# Mutating a nanobody against an Elstera cyanobacteriorum plasmid stabilization protein

The starting design is a 123-residue nanobody that sits across helices and a strand of a plasmid stabilization protein from Elstera cyanobacteriorum. Every structure and binding effect here is computed, not measured.

Target: MGLAHRLLIRPVAETDLATLGDYLAARYGETVALGALSKIEHVAALITETPQLGRSLDEILQGIRCFPCGPSLIFYQVTDTAVDIVRVLDARRDWIKLLLSAL

Starting design: QVQLQESGGGLVQAGGSLRLSCTTSGLDLSRKTLSWFRQAPGEEREFVGAIRWSGGSTDYADSVKGRFTISRDNAKNTFYLQMNSLKTEDTAVYYCAATVFYSARGPNMYSYWGQGTQVTVSS

This is the structural model for those sequences.
């Protein structure tokens, strides 16, 4: 049964990934940057296959889920047909403020 | 708004060549993997190949390796699929697509899609 969710990514989340990639490449080199982004890619695939893997954060923002990937948190929402990546943020930042400001 | 639009599809004889173009707008290609997929009637959408942003490395499905070549021209917001030595089994609707993920092959990992262009290879 081909009932897999489609992956959608908000423009701000694409910027998050590009910023992370640029930062890591500049500081540690492209191999490290690609490794980190590859881990995020793997987690995004897992979330798309099994959308309920992430923790519900309804008390902060209705319908949002969160799944960790190394130092990053992946924030996403789930519809009947899609997983929508809202943000990808460093867990040590004030991500509650950043998540709410993306609205 | 983001748009991807394929062009260059058509009818070609087996053994022939065809070049598809995908023109993009509203999309920053600097950290995108750009891919071609195809779909024959009654089948699932199939990965054909991808070109990555770092070093321009490419990845191809085994069924097209050595016959198809993907290239990109970021200045023109365009990428291409050169199809050589075409076979009747290459007949399909071809879609261009883009993702932020470097190694993605699955269509569910691609967020940006064109509308498709028909390629028909006659014997």
């Amino acid at each position: 049964m081909g009932l897999a969710h489609r992956l959608l990514i908000r423009p701000v989340a694409e910027t998050d990934l590009a910023t992370l990639g640029d930062y890591l490449a500049a500081r540690y080199g492209e191999t490290v940057a690609l490794g980190a982004l590859s881990k995020i890619e793997h987690v995004a695939a897992l979330i798309t296959e099994t959308p309920q893997l992430g923790r519900s954060l309804d008390e902060i923002l209705q319908g949002i889920r969160c799944f960790p990937c190394g130092p990053s948190l992946i924030f996403y929402q789930v519809t009947d047909t899609a997983v929508d990546i809202v943000r990808v943020l460093d867990a040590r930042r004030d991500w509650i403020k950043l998540l709410l400001s993306a609205l | 708004q983001v748009q991807l639009q394929e062009s260059g599809g058509g009818l070609v004889q087996a053994g022939g060549s065809l070049r598809l173009s995908c023109t993009t707008s509203g999309l920053d290609l600097s950290r995108k993997t750009l891919s071609w997929f195809r779909q024959a009637p009654g089948e699932e959408r199939e990965f054909v190949g991808a070109i990555r942003w770092s070093g321009g490395s490419t990845d191809y499905a085994d069924s097209v390796k050595g016959r198809f070549t993907i290239s990109r021209d970021n200045a023109k917001n365009t990428f291409y699929l050169q199809m050589n030595s075409l076979k009747t089994e290459d007949t399909a609707v071809y879609y261009c697509a883009a993702t932020v993920f470097y190694s993605a092959r699955g269509p569910n990992m691609y967020s940006y899609w064109g509308q498709g262009t028909q390629v028909t290879v006659s014997s």

Numbering is sequential along each chain, with no antibody scheme, and all mutations are in the binder. CDR3 supplies most of the interface: F101 and M109 rest against target L7 and A44, while the backbone of residues 102 to 104 hydrogen-bonds to target E41. In CDR1, R31 and K32 pair with acidic target residues, and in CDR2, W53 leans on target L34.

## 1. N to L at position 108

N108 touches target T48 and shares a backbone hydrogen bond with L7. The predicted binding verdict is steady, and N stays. Leucine trades T48 for target R6 but keeps the backbone bond, which probably explains the tolerance.

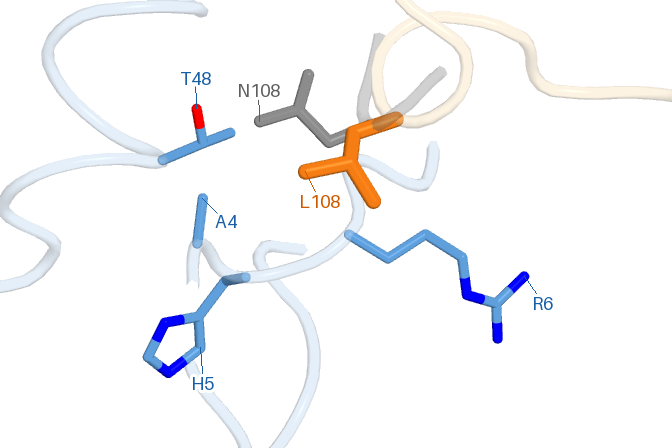
N to L at position 108, old side chain gray and new orange, with target H5, R6 and T48 in blue. Here and below, any dashes link polar atoms that lie close in one sampled model; the discussion ignores those that don't recur across predictions.

## 2. V to G at position 100

V100 lies against target E14 and L17. With the working design as the baseline, glycine lowers predicted affinity. It only grazes the target, the pose moves, and the links from R31 to target E30 and Y112 to target E14 disappear. Lost packing and a floppier loop are likely causes.

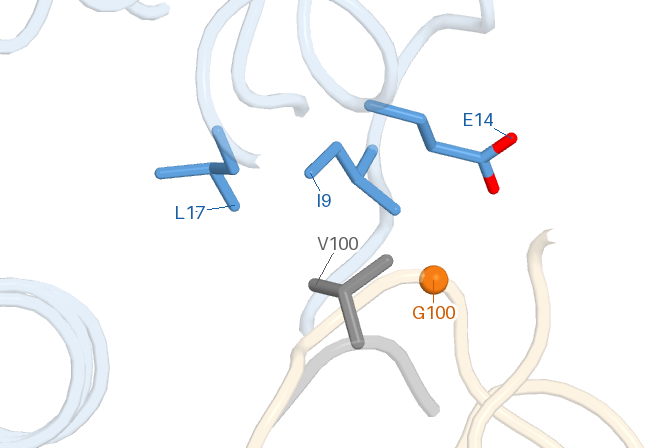
V to G at position 100, with target I9, E14 and L17.

## 3. M to L at position 109

M109 contacts target L7, A44 and A45. Owing to this mutation, the modelled complex weakens. Leucine touches target E41 in place of L7, and binder Y102 loses its backbone bond to E41. A branched side chain may fit less well than flexible methionine.

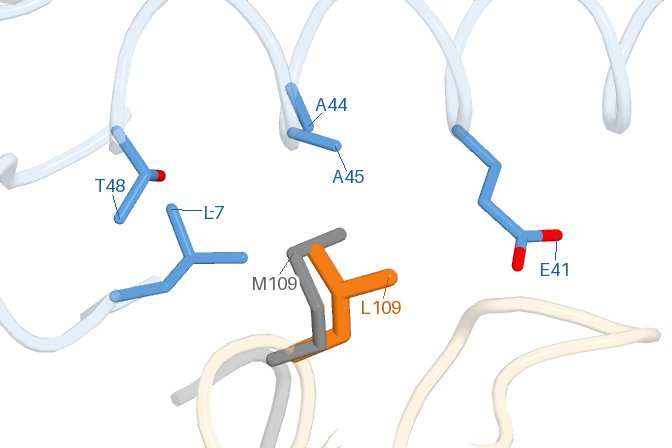
M to L at position 109, with target L7, E41, A44 and A45.

## 4. S to R at position 111

S111 hydrogen-bonds to the backbone of target L7. Built from the working design, this mutant is predicted to be much the weaker binder. Arginine bonds to the backbone of target I9 instead, and binder M109 leaves target A44. Its length, or its charge near the target's arginines, may be responsible.

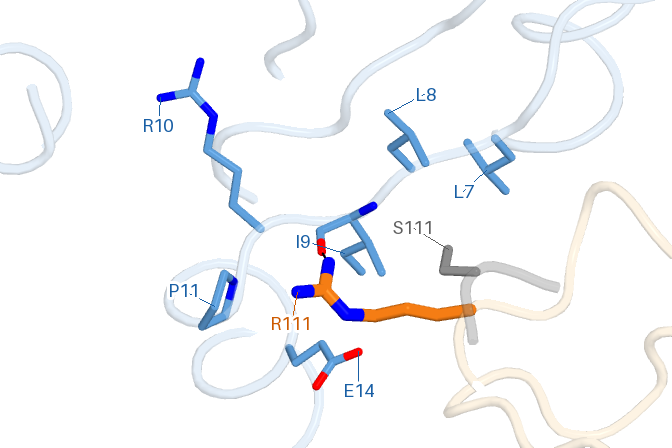
S to R at position 111, with target L7, I9, R10 and E14.

## 5. Y to F at position 102, N to F at 108, M to F at 109

Y102 contacts target L34 and E41, N108 meets L7 and T48, and M109 covers L7, A44 and A45. The computed verdict on binding is far worse. No reliable pose emerges, so contacts cannot explain the drop, and no single mutation can be blamed.

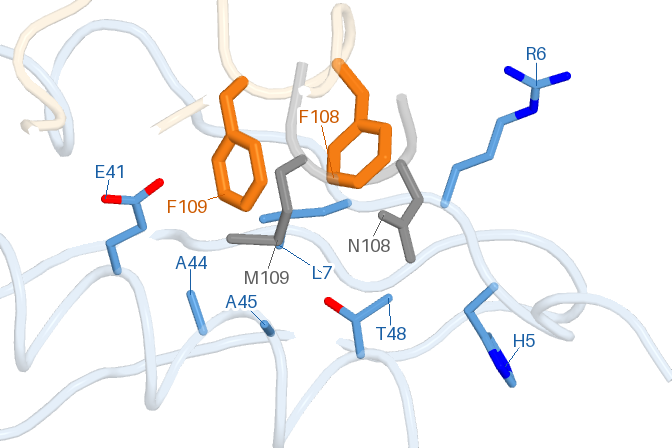
M to F at position 109 and N to F at 108, with target L7, A44, A45 and T48.

## 6. S to Y at position 103

S103 holds target E41 through a backbone hydrogen bond. Relative to the working design, tyrosine raises predicted affinity and is carried forward. The bond survives, and the ring settles against target S38 and E41, plausibly covering helix surface that serine cannot reach. Binder R31 and W53 also gain hydrogen bonds, to the target's G21 backbone and E30 respectively.

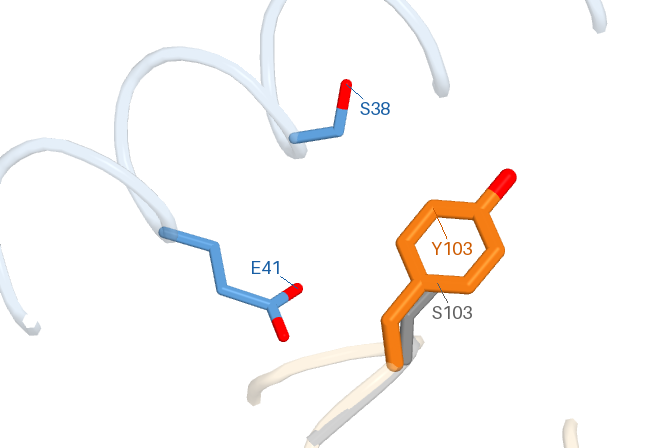
S to Y at position 103, with target S38 and E41.

## 7. R to N at position 31, Y to H at 102, S to I at 111

R31 contacts target G21 and forms salt bridges with D22 and E30. Y102 meets target L34 and E41, while S111 now only brushes the strand. With these mutations, the complex is expected to weaken sharply. Its pose is uncertain. Losing the arginine's charge could matter, but that change is not isolated.

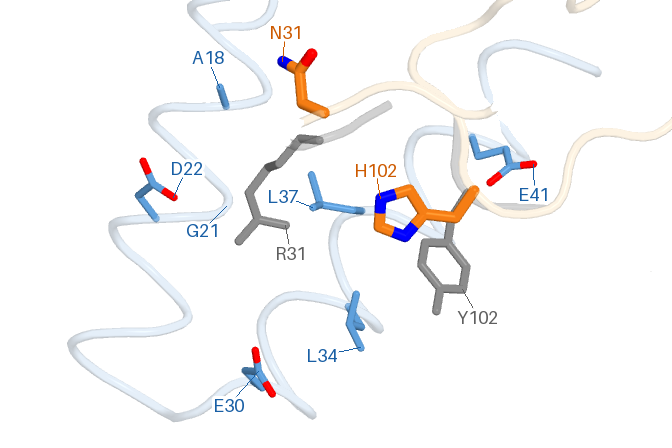
R to N at position 31 and Y to H at 102, with target D22, E30, L34 and E41.

## 8. F to H at position 101

F101 nestles among target L7, E41 and A44. The histidine mutant comes out as a far weaker predicted binder than the working design. It cannot be placed with confidence, though a smaller, polar ring would plausibly suit this largely greasy spot poorly.

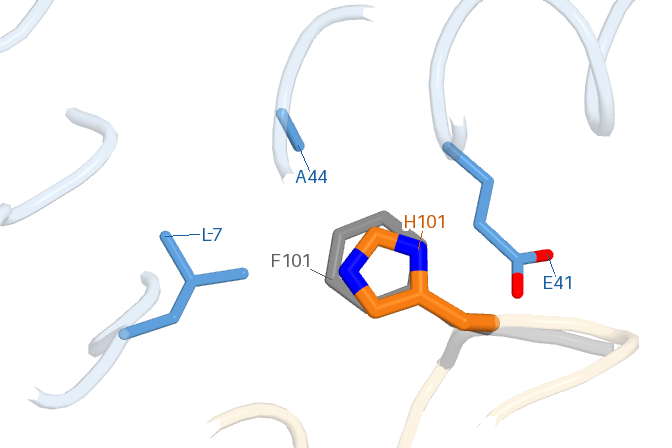
F to H at position 101, laid onto the earlier design's pose, with target L7, E41 and A44.

## 9. S to Q at position 111

S111 skims target L7, L8 and I9. The predicted binding verdict is improved, so glutamine joins the working design. Both Q111 and F101 now press against target I9. Glutamine may offer useful reach without arginine's bulk and charge.

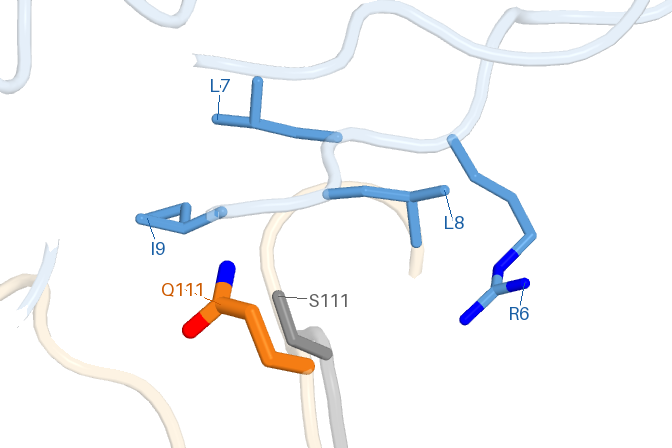
S to Q at position 111, with target L7, L8 and I9.

## 10. Y to S at position 103

Y103 rests on target S38 and E41. Against the working design, going back to serine lowers computed affinity. The backbone bond to E41 remains while the packing vanishes, suggesting that the ring itself contributes.

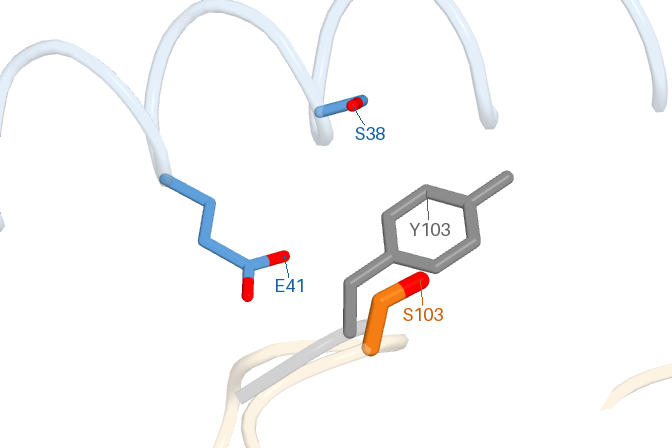
Y to S at position 103, with target S38 and E41.

## 11. K to R at position 32, S to L at 54, G to D at 55

K32 forms a salt bridge with target E14, S54 touches target E30, and G55 has no lasting contact. Owing to these mutations, the modelled complex strengthens, and all three are kept.

R32 preserves the bridge, L54 hardly reaches E30, and D55 finds no regular partner. Q111 gains a hydrogen bond to the target's L7 backbone, while W53 loses its bond to target E30. These contacts do not reveal which mutation helps.

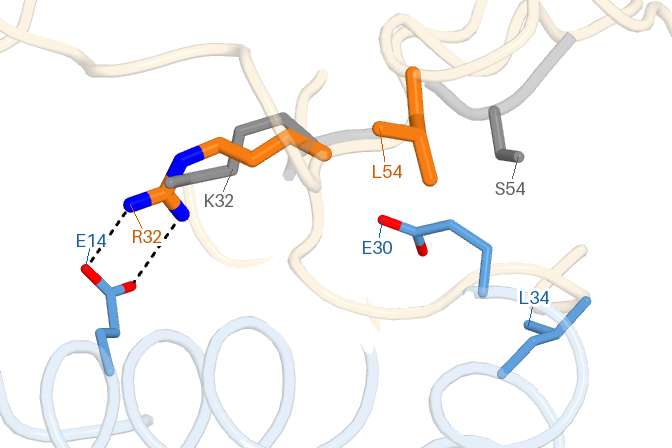
K to R at position 32 and S to L at 54, with target E14, E30 and L34.

## 12. F to Y at position 101

F101 now contacts target L7, I9, E41 and A44. Made from the working design, the tyrosine mutant is predicted to bind far more weakly. The ring loses I9, and binder M109 comes away from target A44 and A45. There may be no room for the added hydroxyl.

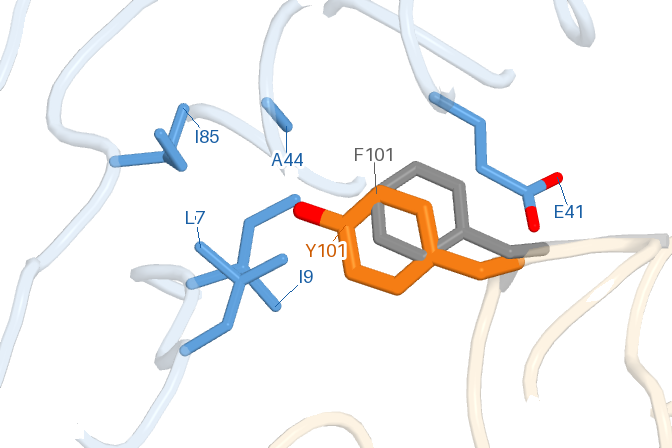
F to Y at position 101, with target L7, I9, E41, A44 and I85.

## 13. Y to F at position 103

Y103 lies on target S38 and E41, with its backbone bonded to E41. The computed binding verdict is about the same, so tyrosine stays. Phenylalanine reproduces these contacts, implying that the hydroxyl adds little.

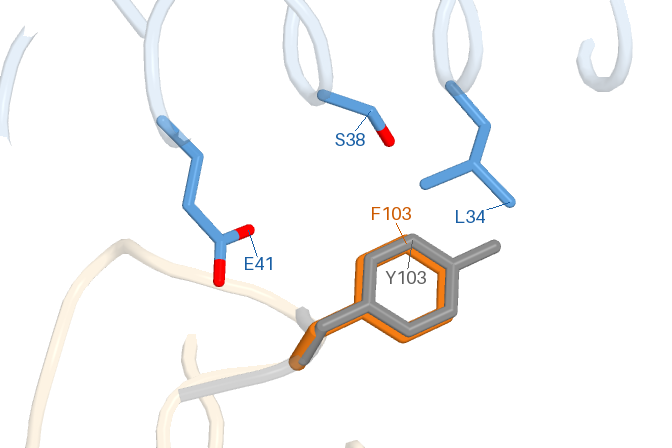
Y to F at position 103, with target L34, S38 and E41.

## 14. R to Q at position 31, F to L at 101, Y to F at 112

R31 bridges target D22 and E30, F101 occupies the patch around target L7, and Y112 hydrogen-bonds to target E14. Compared with the working design, the combination greatly lowers predicted affinity. The binder repositions, Q31 and F112 make no stable contact, and L101 meets target I9 and L17. Several anchors go at once, so their costs cannot be separated.

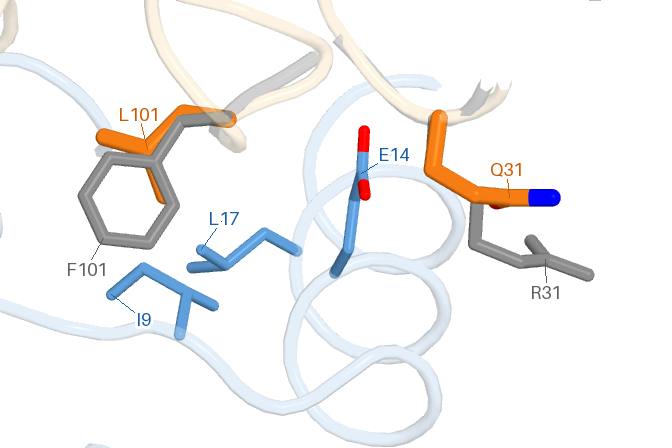
R to Q at position 31 and F to L at 101, the old binder laid onto the new pose, with target I9, E14 and L17.

## 15. R to I at position 32

R32 pairs with target E14. With isoleucine, the complex is predicted to weaken. I32 has no persistent contact, and Q111 loses its bond to the target's L7 backbone. Since lysine and arginine both form the salt bridge, positive charge is probably what counts.

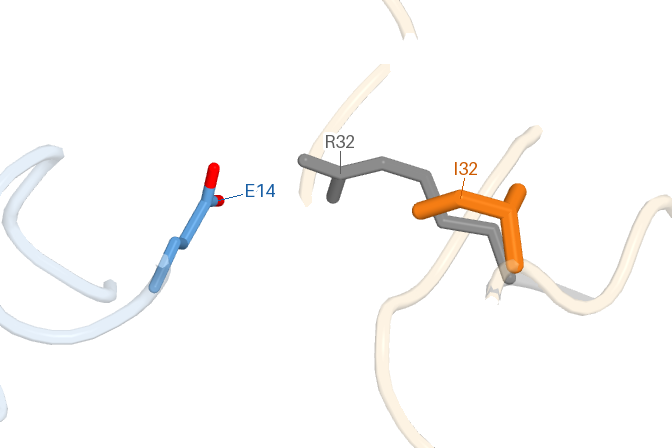
R to I at position 32, with target E14.

## 16. F to S at position 101

F101 sits between the target's strand (L7, I9) and helix (E41, A44). This mutant of the working design is by far the weaker binder in the prediction. Serine only glances off target A18, the pose changes, and binder R31 loses target G21 and E30. The ring likely helps seat the whole nanobody.

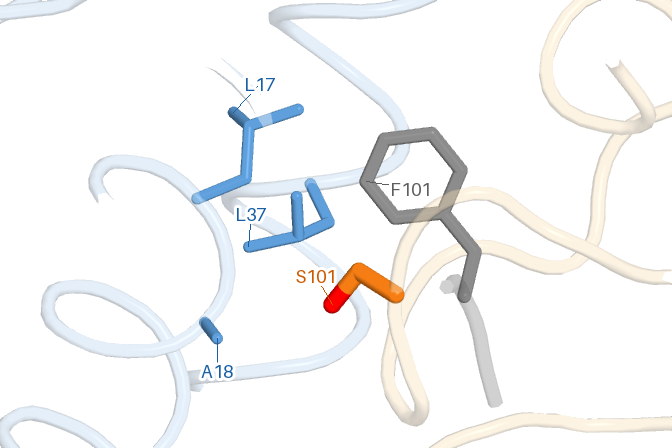
F to S at position 101, the old binder laid onto the new pose, with target L17, A18 and L37.

## The final design and what the target wants

The best design is mutant 11, predicted to bind far better than the start. It carries the new residues R32, L54, D55, Y103 and Q111.

Final design: QVQLQESGGGLVQAGGSLRLSCTTSGLDLSRRTLSWFRQAPGEEREFVGAIRWLDGSTDYADSVKGRFTISRDNAKNTFYLQMNSLKTEDTAVYYCAATVFYYARGPNMYQYWGQGTQVTVSS

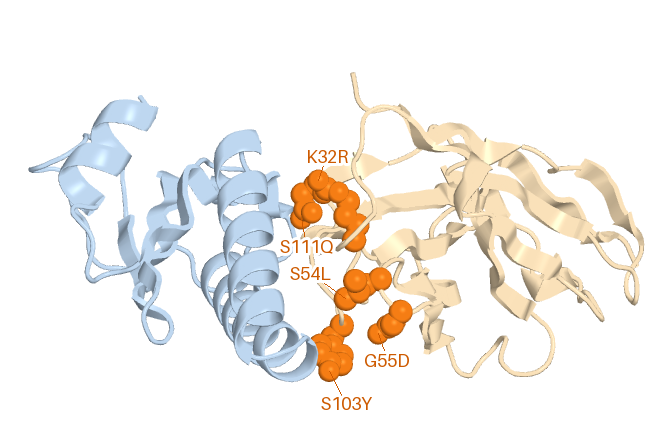
The final complex, target pale blue and binder pale orange, with side chains that differ from the start as orange spheres.

The predictions favor a hydrophobic center in CDR3: phenylalanine at 101, supported by valine at 100 and methionine at 109. They also favor an aromatic ring, Y or F, at 103 against target S38 and E41, and neutral glutamine at 111 beside the target's strand. Position 108 bonds through its backbone and tolerates leucine.

Around that center, they favor a positive side chain at 32 facing target E14. R31, Y102 and Y112 look worth keeping, although they change only in combinations. The substitutions to avoid are histidine, tyrosine or serine at 101, glycine at 100, leucine at 109, arginine at 111 and isoleucine at 32.